Interviewer: The target is an opioid growth factor receptor (OGFr) conserved domain-containing protein from Pseudomonadota.

Target sequence: MNRLLAFYSGSHPDDRGRLLADIVRQDDPWLEVTHDYIQWLFPLRETSRVVPSAPVIDREVVAAFRGDDLLQSHLRASFLRMLAFFGLSRRNGAIVKGSNWAERKHNWFTQGTHNNLRITRILKSLSTLGLRQDAEDFLACLEELRDSERDCGIDEIAYRYWRFALQVDGHAEEPVKGPRL

Starting minibinder: MTLEEATEKVFPKGSPDYDELYKKLEKIKNAGLSDAEIRYELFKLFFEFEIYDKEQYEEFVEVIK

Backbone model:
């Protein structure tokens, strides 16, 4: 069985012995300081330079996720957990500020934060694996926050990467590089 | 800490990824940039390499300054 499909089924661990549920249950401090789970939760077609052993998306993985409601529900659960980590939640068909927004915004909604990079990966992975609408809803929320929050410290370059993440066809055979800067 | 030591925390010394990252960091260090410009260049570099570690980012900022 494909390692990524085995992991996302919930029955097999990642390279660190963690099941999908073990990661999704972790608290915000754990998710902040741990650097090798995001490549498993939100895989890409390209190999991670920093966690090269993490599995990548191929044609089999795309077909399986697009054809299997359980795999999609597990990916969506991972996404909702990361939304909560950012202080966001899904309500009435939109992604909005969660009750923890005031606390969580200080972690990532500032200049020069690494969590902006995690958002790029999340957007790319959702789009590739058949949850493009979820990715579009997330980007819409990110754009709305930029317009409505006067203390937004996020650099324009992050928004360029986020927008570019959704311009890429999820059926592409080769890894897609970032925007031309 | 040295630039070599900071880079080695990301990639094994002698690897192609180490060499590429180190060369780009050295170029930033030698460019005579302001603190704000250094942070901007490092942020772009971290997008390119997908380095998610906040502590590593801040270490590079301090080593480059």
């Amino acid at each position: 069985m494909n390692r990524l499909l085995a992991f996302y089924s919930g029955s097999h661990p990642d390279d660190r012995g963690r099941l999908l549920a073990d990661i999704v249950r972790q608290d915000d401090p754990w998710l902040e300081v741990t650097h090798d789970y995001i490549q498993w939760l939100f895989p890409l077609r390209e190999t991670s330079r920093v966690v090269p052993s993490a599995p990548v998306i191929d044609r089999e993985v795309v077909a399986a996720f697009r054809g299997d409601d359980l795999l999609q529900s597990h990916l969506r659960a991972s996404f909702l957990r990361m939304l909560a980590f950012f202080g966001l939640s899904r309500r009435n068909g939109a992604i909005v500020k969660g009750s923890n927004w005031a606390e969580r915004k200080h972690n990532w909604f500032t200049q020069g934060t690494h969590n902006n990079l995690r958002i790029t990966r999340i957007l790319k992975s959702l789009s590739t694996l058949g949850l493009r609408q979820d990715a579009e809803d997330f980007l819409a929320c990110l754009e709305e926050l930029r317009d409505s929050e006067r203390d937004c410290g996020i650099d324009e370059i992050a928004y360029r990467y986020w927008r570019f993440a959704l311009q890429v066809d999820g059926h592409a055979e080769e890894p897609v590089k970032g925007p031309r800067l | 800490m040295t630039l070599e030591e900071a880079t080695e925390k990301v990639f094994p010394k002698g690897s192609p990824d180490y060499d590429e990252l180190y060369k780009k960091l050295e170029k930033i260090k030698n460019a005579g940039l302001s603190d704000a410009e250094i942070r901007y260049e490092l942020f772009k570099l971290f997008f390119e390499f997908e380095i998610y570690d906040k502590e590593q980012y801040e270490e590079f900022v301090e080593v480059i300054k």

Designer: All structures and binding outcomes here are predictions, with no measurements behind them.

Interviewer: The first design is F43E/K54S. Binder Phe43, in helix 3, touches target Gly112, Asn116, Leu117, Asp155 and Ile157, while Lys54, in helix 4, meets target His114. What happens?

Designer: Computed binding goes down, so the starting sequence remains the parent. The variant cannot be placed reliably. A charge may suit the ring's partly hydrophobic site poorly, but either substitution could be responsible.

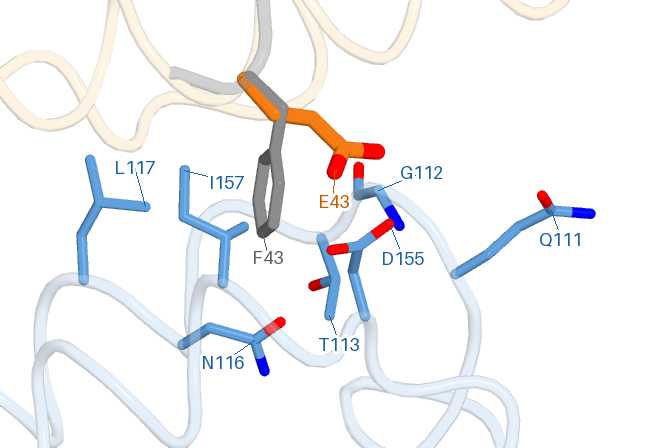
F43E overlaid on the parent's pose near target Leu117 and Ile157, with the old side chain gray, the new one orange and target residues blue. Only one of the repeated predictions is pictured each time, with dashes for its possible hydrogen bonds; the description keeps to bonds found in a majority of the models.

Interviewer: What about F49I, in helix 3, where the ring rests against target Arg49?

Designer: It is predicted to weaken binding. The bound arrangement is uncertain, but a branched side chain may cover arginine's flat guanidinium group less well than a ring.

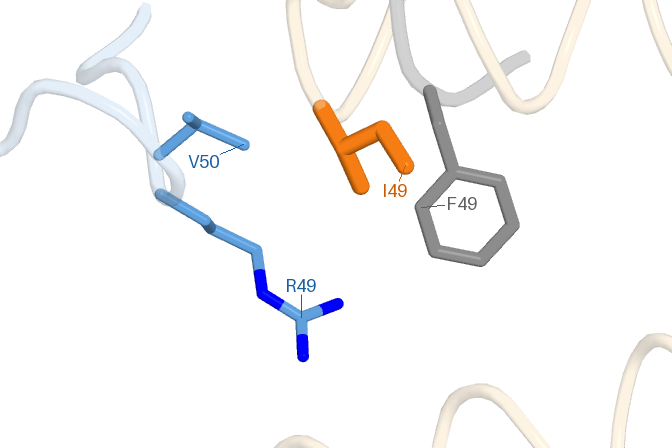
F49I beside target Arg49 and Val50.

Interviewer: And Y40R? This helix 3 tyrosine lies against target Asp155.

Designer: The modelled interaction gets much stronger, and this becomes the parent. Arg40 forms a salt bridge with Asp155 and reaches target Ile157. Pairing opposite charges probably drives the gain, perhaps helped by new contacts from binder Phe43 and Lys44 to target Tyr161.

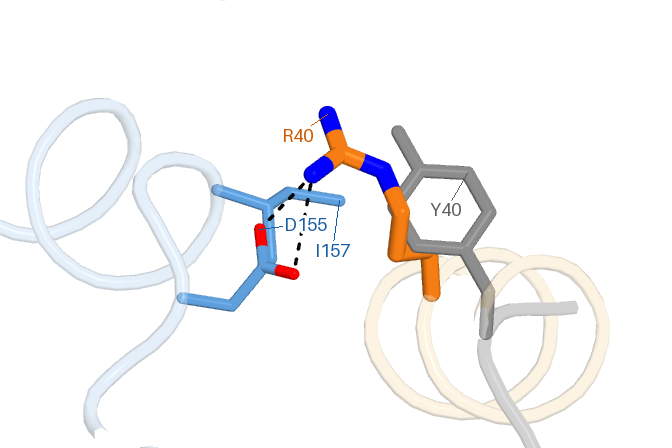
Y40R with target Asp155 and Ile157.

Interviewer: Binder Phe43 now sits among target Asn116, Leu117, Ile157, Ala158 and Tyr161. What does F43Y do?

Designer: It is predicted to strengthen binding, and joins Y40R in the parent. Tyr43 keeps those neighbours, adds target Gly112 and hydrogen-bonds to the Asn116 backbone. The hydroxyl seems to add a polar contact without sacrificing the ring's fit.

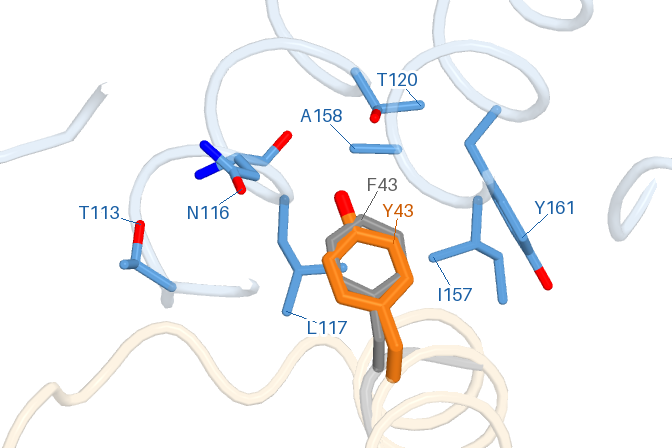
F43Y among target Asn116, Leu117, Ile157 and Tyr161.

Interviewer: Y52Q/D53Y changes the loop after helix 3. Tyr52 touches target Ile38, Leu117, Arg118 and Arg121, and Asp53 hydrogen-bonds to target His35. How does it fare?

Designer: Computed binding goes down sharply, and the parent stays. Gln52 touches only target His35, while Tyr53 lies against target Thr113 and His114. The new ring apparently cannot replace the one removed, though this design doesn't separate the two effects.

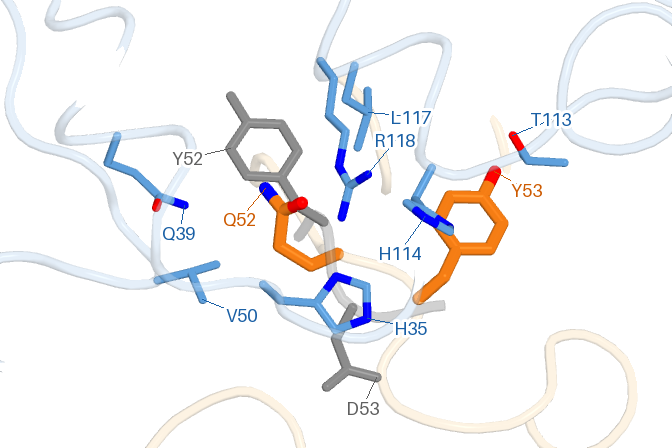
Y52Q/D53Y near target His35, Thr113, His114 and Leu117.

Interviewer: Next is F47R, in helix 3. The phenylalanine contacts target Leu117, Thr120, Tyr161, Lys177 and Gly178.

Designer: That is predicted to be strongly deleterious. Arg47 retains Leu117 and Tyr161 but brings its positive charge near target Lys124. Repulsion and lost packing probably both contribute.

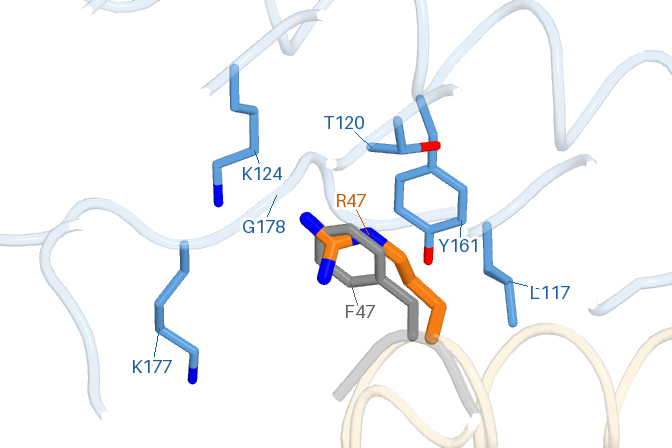
F47R with target Leu117, Lys124 and Tyr161.

Interviewer: Its neighbour Phe46 only grazes target Leu117. What comes of F46M?

Designer: The modelled interaction gets weaker. Met46 makes similarly marginal contact, so local packing doesn't explain the result. Elsewhere, binder Lys54 loses a salt bridge to target Glu32.

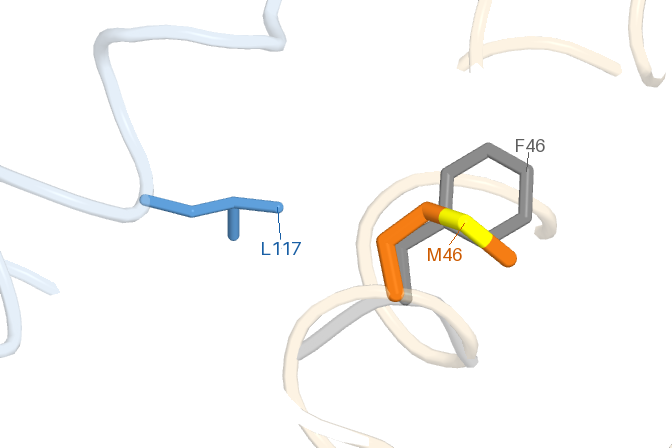
F46M beside target Leu117.

Interviewer: How about R40W? Binder Arg40 pairs with target Asp155, touches target Ile157 and sits near the like charge of target Arg160.

Designer: It is predicted to weaken binding greatly. Trp40 meets target Ile157, Arg160, Tyr161 and Phe164, but the salt bridge is gone and the binder shifts, its Phe11 leaving target Arg49 and Val50. Extra bulk seems a poor exchange for the charge pair.

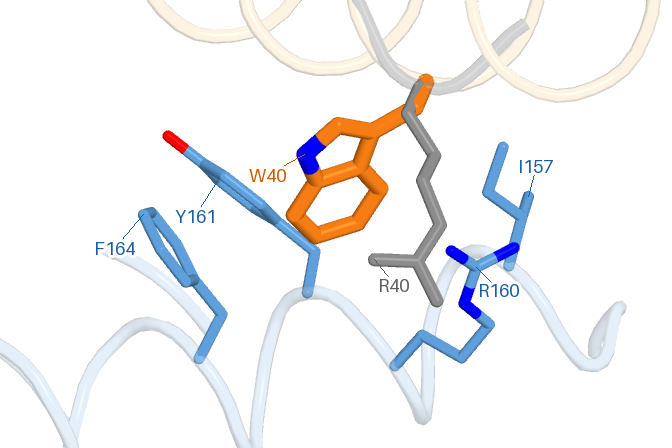
R40W near target Ile157, Arg160, Tyr161 and Phe164, with the parent overlaid on the new pose.

Interviewer: Y43L/E48K makes two substitutions in helix 3. Tyr43 lies between target Leu117 and Ile157 and bonds to the target's Asn116 backbone, while Glu48 forms a salt bridge with target Arg49. The result?

Designer: Computed binding drops a long way. Leu43 touches only target Asp155, and Lys48 puts a like charge beside Arg49. Lost ring contacts and the charge reversal could each be costly.

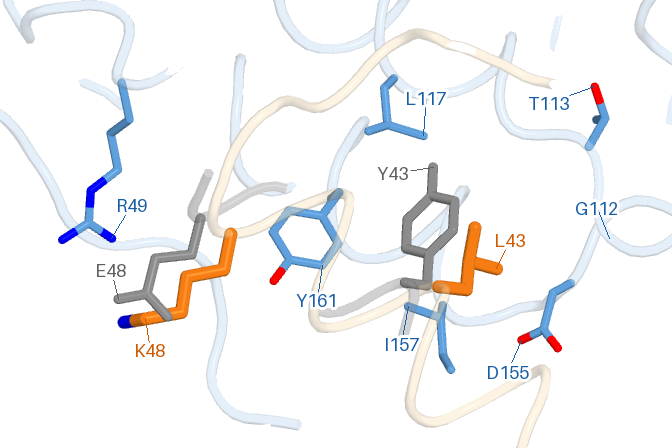
Y43L/E48K with target Arg49, Leu117, Asp155 and Ile157.

Interviewer: And Y43V/Y52I? Both tyrosines touch target Leu117, with Tyr43 also reaching target Tyr161 and Tyr52 reaching target Arg118.

Designer: The pair is predicted to be highly deleterious. No dependable bound structure emerges, so I can only infer that smaller, branched side chains fail to fill one or both sites.

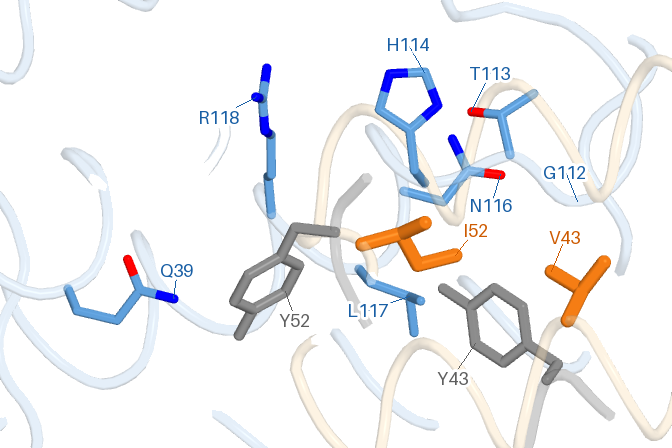
Y43V/Y52I overlaid on the parent's pose near target Asn116, Leu117 and Arg118.

Interviewer: What of K54Q? Binder Lys54 touches target His114 and forms a salt bridge with target Glu32.

Designer: Computed binding goes down. Gln54 contacts target Thr113 and hydrogen-bonds to the His114 side chain and backbone. These bonds apparently don't make up for losing the salt bridge and binder Tyr57's contacts with target Gly112.

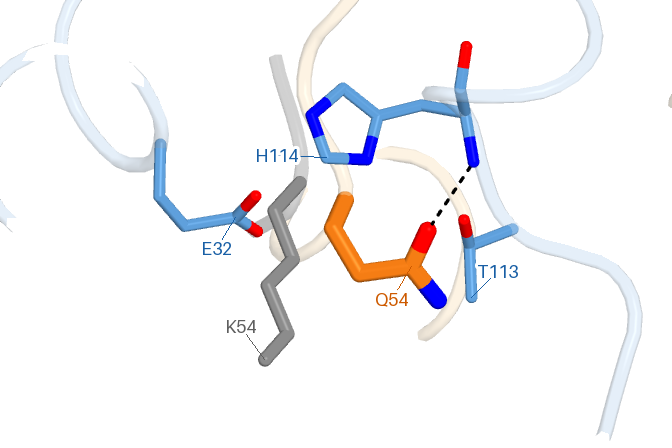
K54Q with target Glu32, Thr113 and His114.

Interviewer: Now Y52Q comes alone, replacing the ring against target Ile38, Leu117, Arg118 and Arg121.

Designer: The modelled interaction gets much weaker. Gln52 makes only a backbone hydrogen bond with target His35. This substitution is therefore damaging even without D53Y, probably because the ring's broad packing disappears.

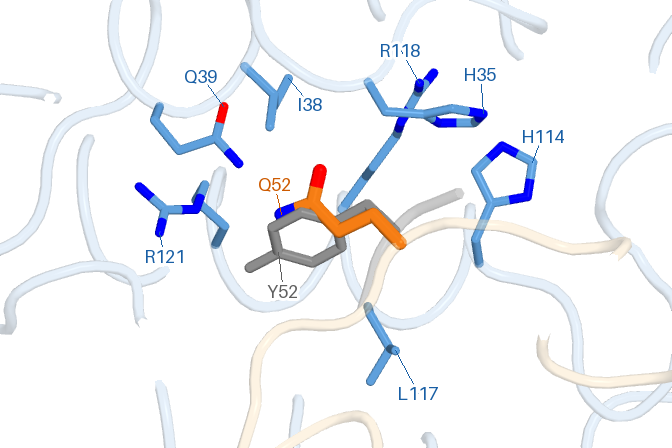
Y52Q among target His35, Ile38, Leu117, Arg118 and Arg121.

Interviewer: What does Y43N do? The tyrosine spans target Gly112, Asn116, Leu117, Ile157, Ala158 and Tyr161.

Designer: It is predicted to weaken binding severely. Asn43 merely brushes target Gly112 and Thr113. A polar group alone seems insufficient here without the ring's reach and surface.

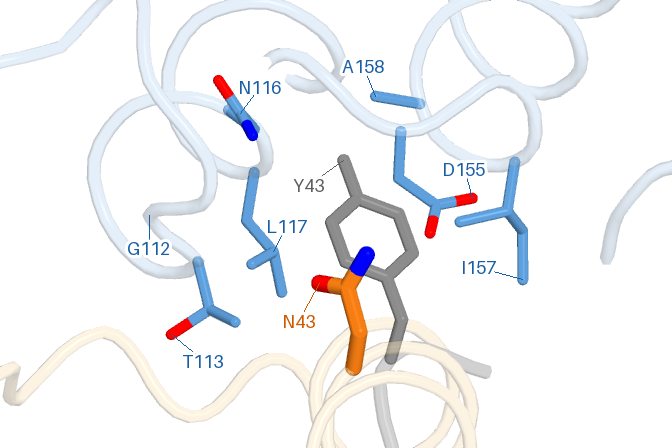
Y43N near target Gly112, Thr113, Asn116 and Leu117.

Interviewer: Then F46A/F47Y. Phe46 skims target Leu117, and Phe47 contacts target Leu117, Thr120, Tyr161, Lys177 and Gly178. Where does that land?

Designer: Computed binding goes up, and both substitutions enter the parent. Tyr47 keeps most of the ring's contacts and hydrogen-bonds to target Lys124, while Ala46 stays peripheral. That bond is a plausible reason, but neither substitution appears alone, so the credit can't be assigned.

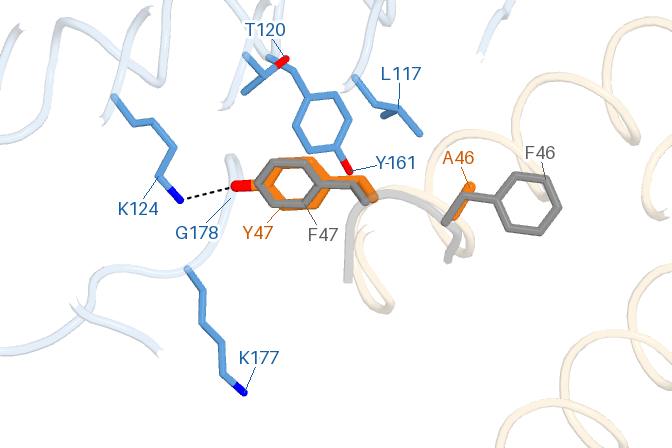
F46A/F47Y with target Leu117, Thr120, Lys124 and Tyr161.

Interviewer: And I51A? This loop isoleucine lightly touches target Val50, His114 and Leu117.

Designer: The modelled interaction gets far weaker. Ala51 still grazes Val50 and Leu117, and so small a local change hardly explains the loss. Binder Tyr43 loses contact with target Leu117, and Arg40 its packing against target Asp155, so Ile51 may help hold the interface in shape.

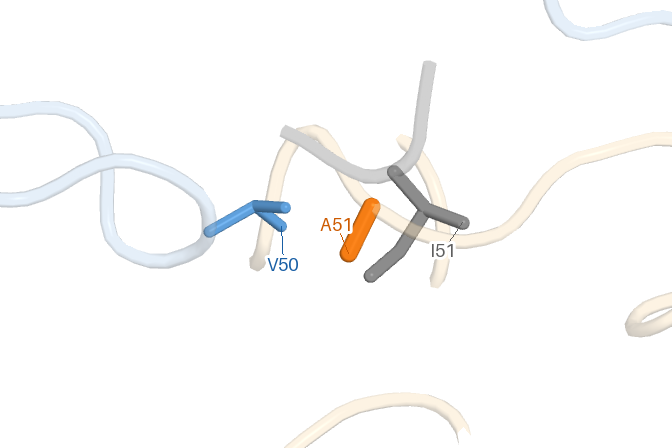
I51A beside target Val50.

Interviewer: Which design is best overall?

Designer: Y40R/F43Y/F46A/F47Y, which is predicted to bind far more strongly than the start and has a confidently modelled interface.

Its sequence: MTLEEATEKVFPKGSPDYDELYKKLEKIKNAGLSDAEIRRELYKLAYEFEIYDKEQYEEFVEVIK

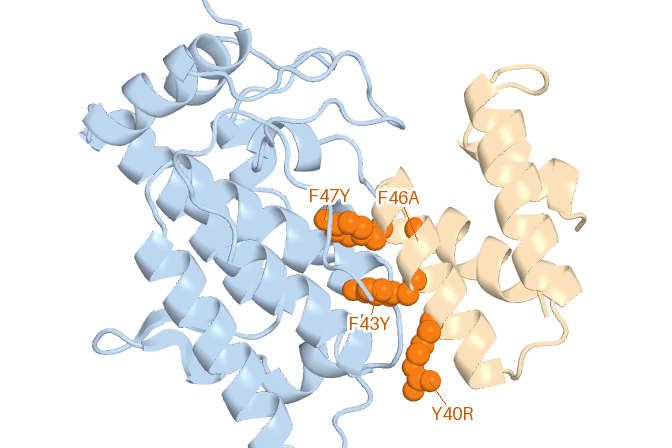
The final complex, with the target pale blue, the binder pale orange and side chains that differ from the start as orange spheres.

Interviewer: What does this target want from a binder?

Designer: The predictions favor aromatic rings at binder positions 43, 47 and 52, gathered around target Leu117. Tyrosine outperforms phenylalanine at 43, although its hydrogen bond to target Asn116 is absent from the final model. Tyrosine at 47 is supported only together with Ala46. Around this core, the predictions favor arginine at 40 facing target Asp155, lysine at 54 near target Glu32, phenylalanine at 49 against target Arg49, and isoleucine at 51 despite its light contact. Binder Asp17, Glu20 and Glu48 also pair with Arg49, though their individual contributions are unknown.

They disfavor smaller, nonaromatic side chains at 43 and 52, tryptophan at 40, methionine at 46, and positive charge beside target Lys124 or, less certainly, target Arg49.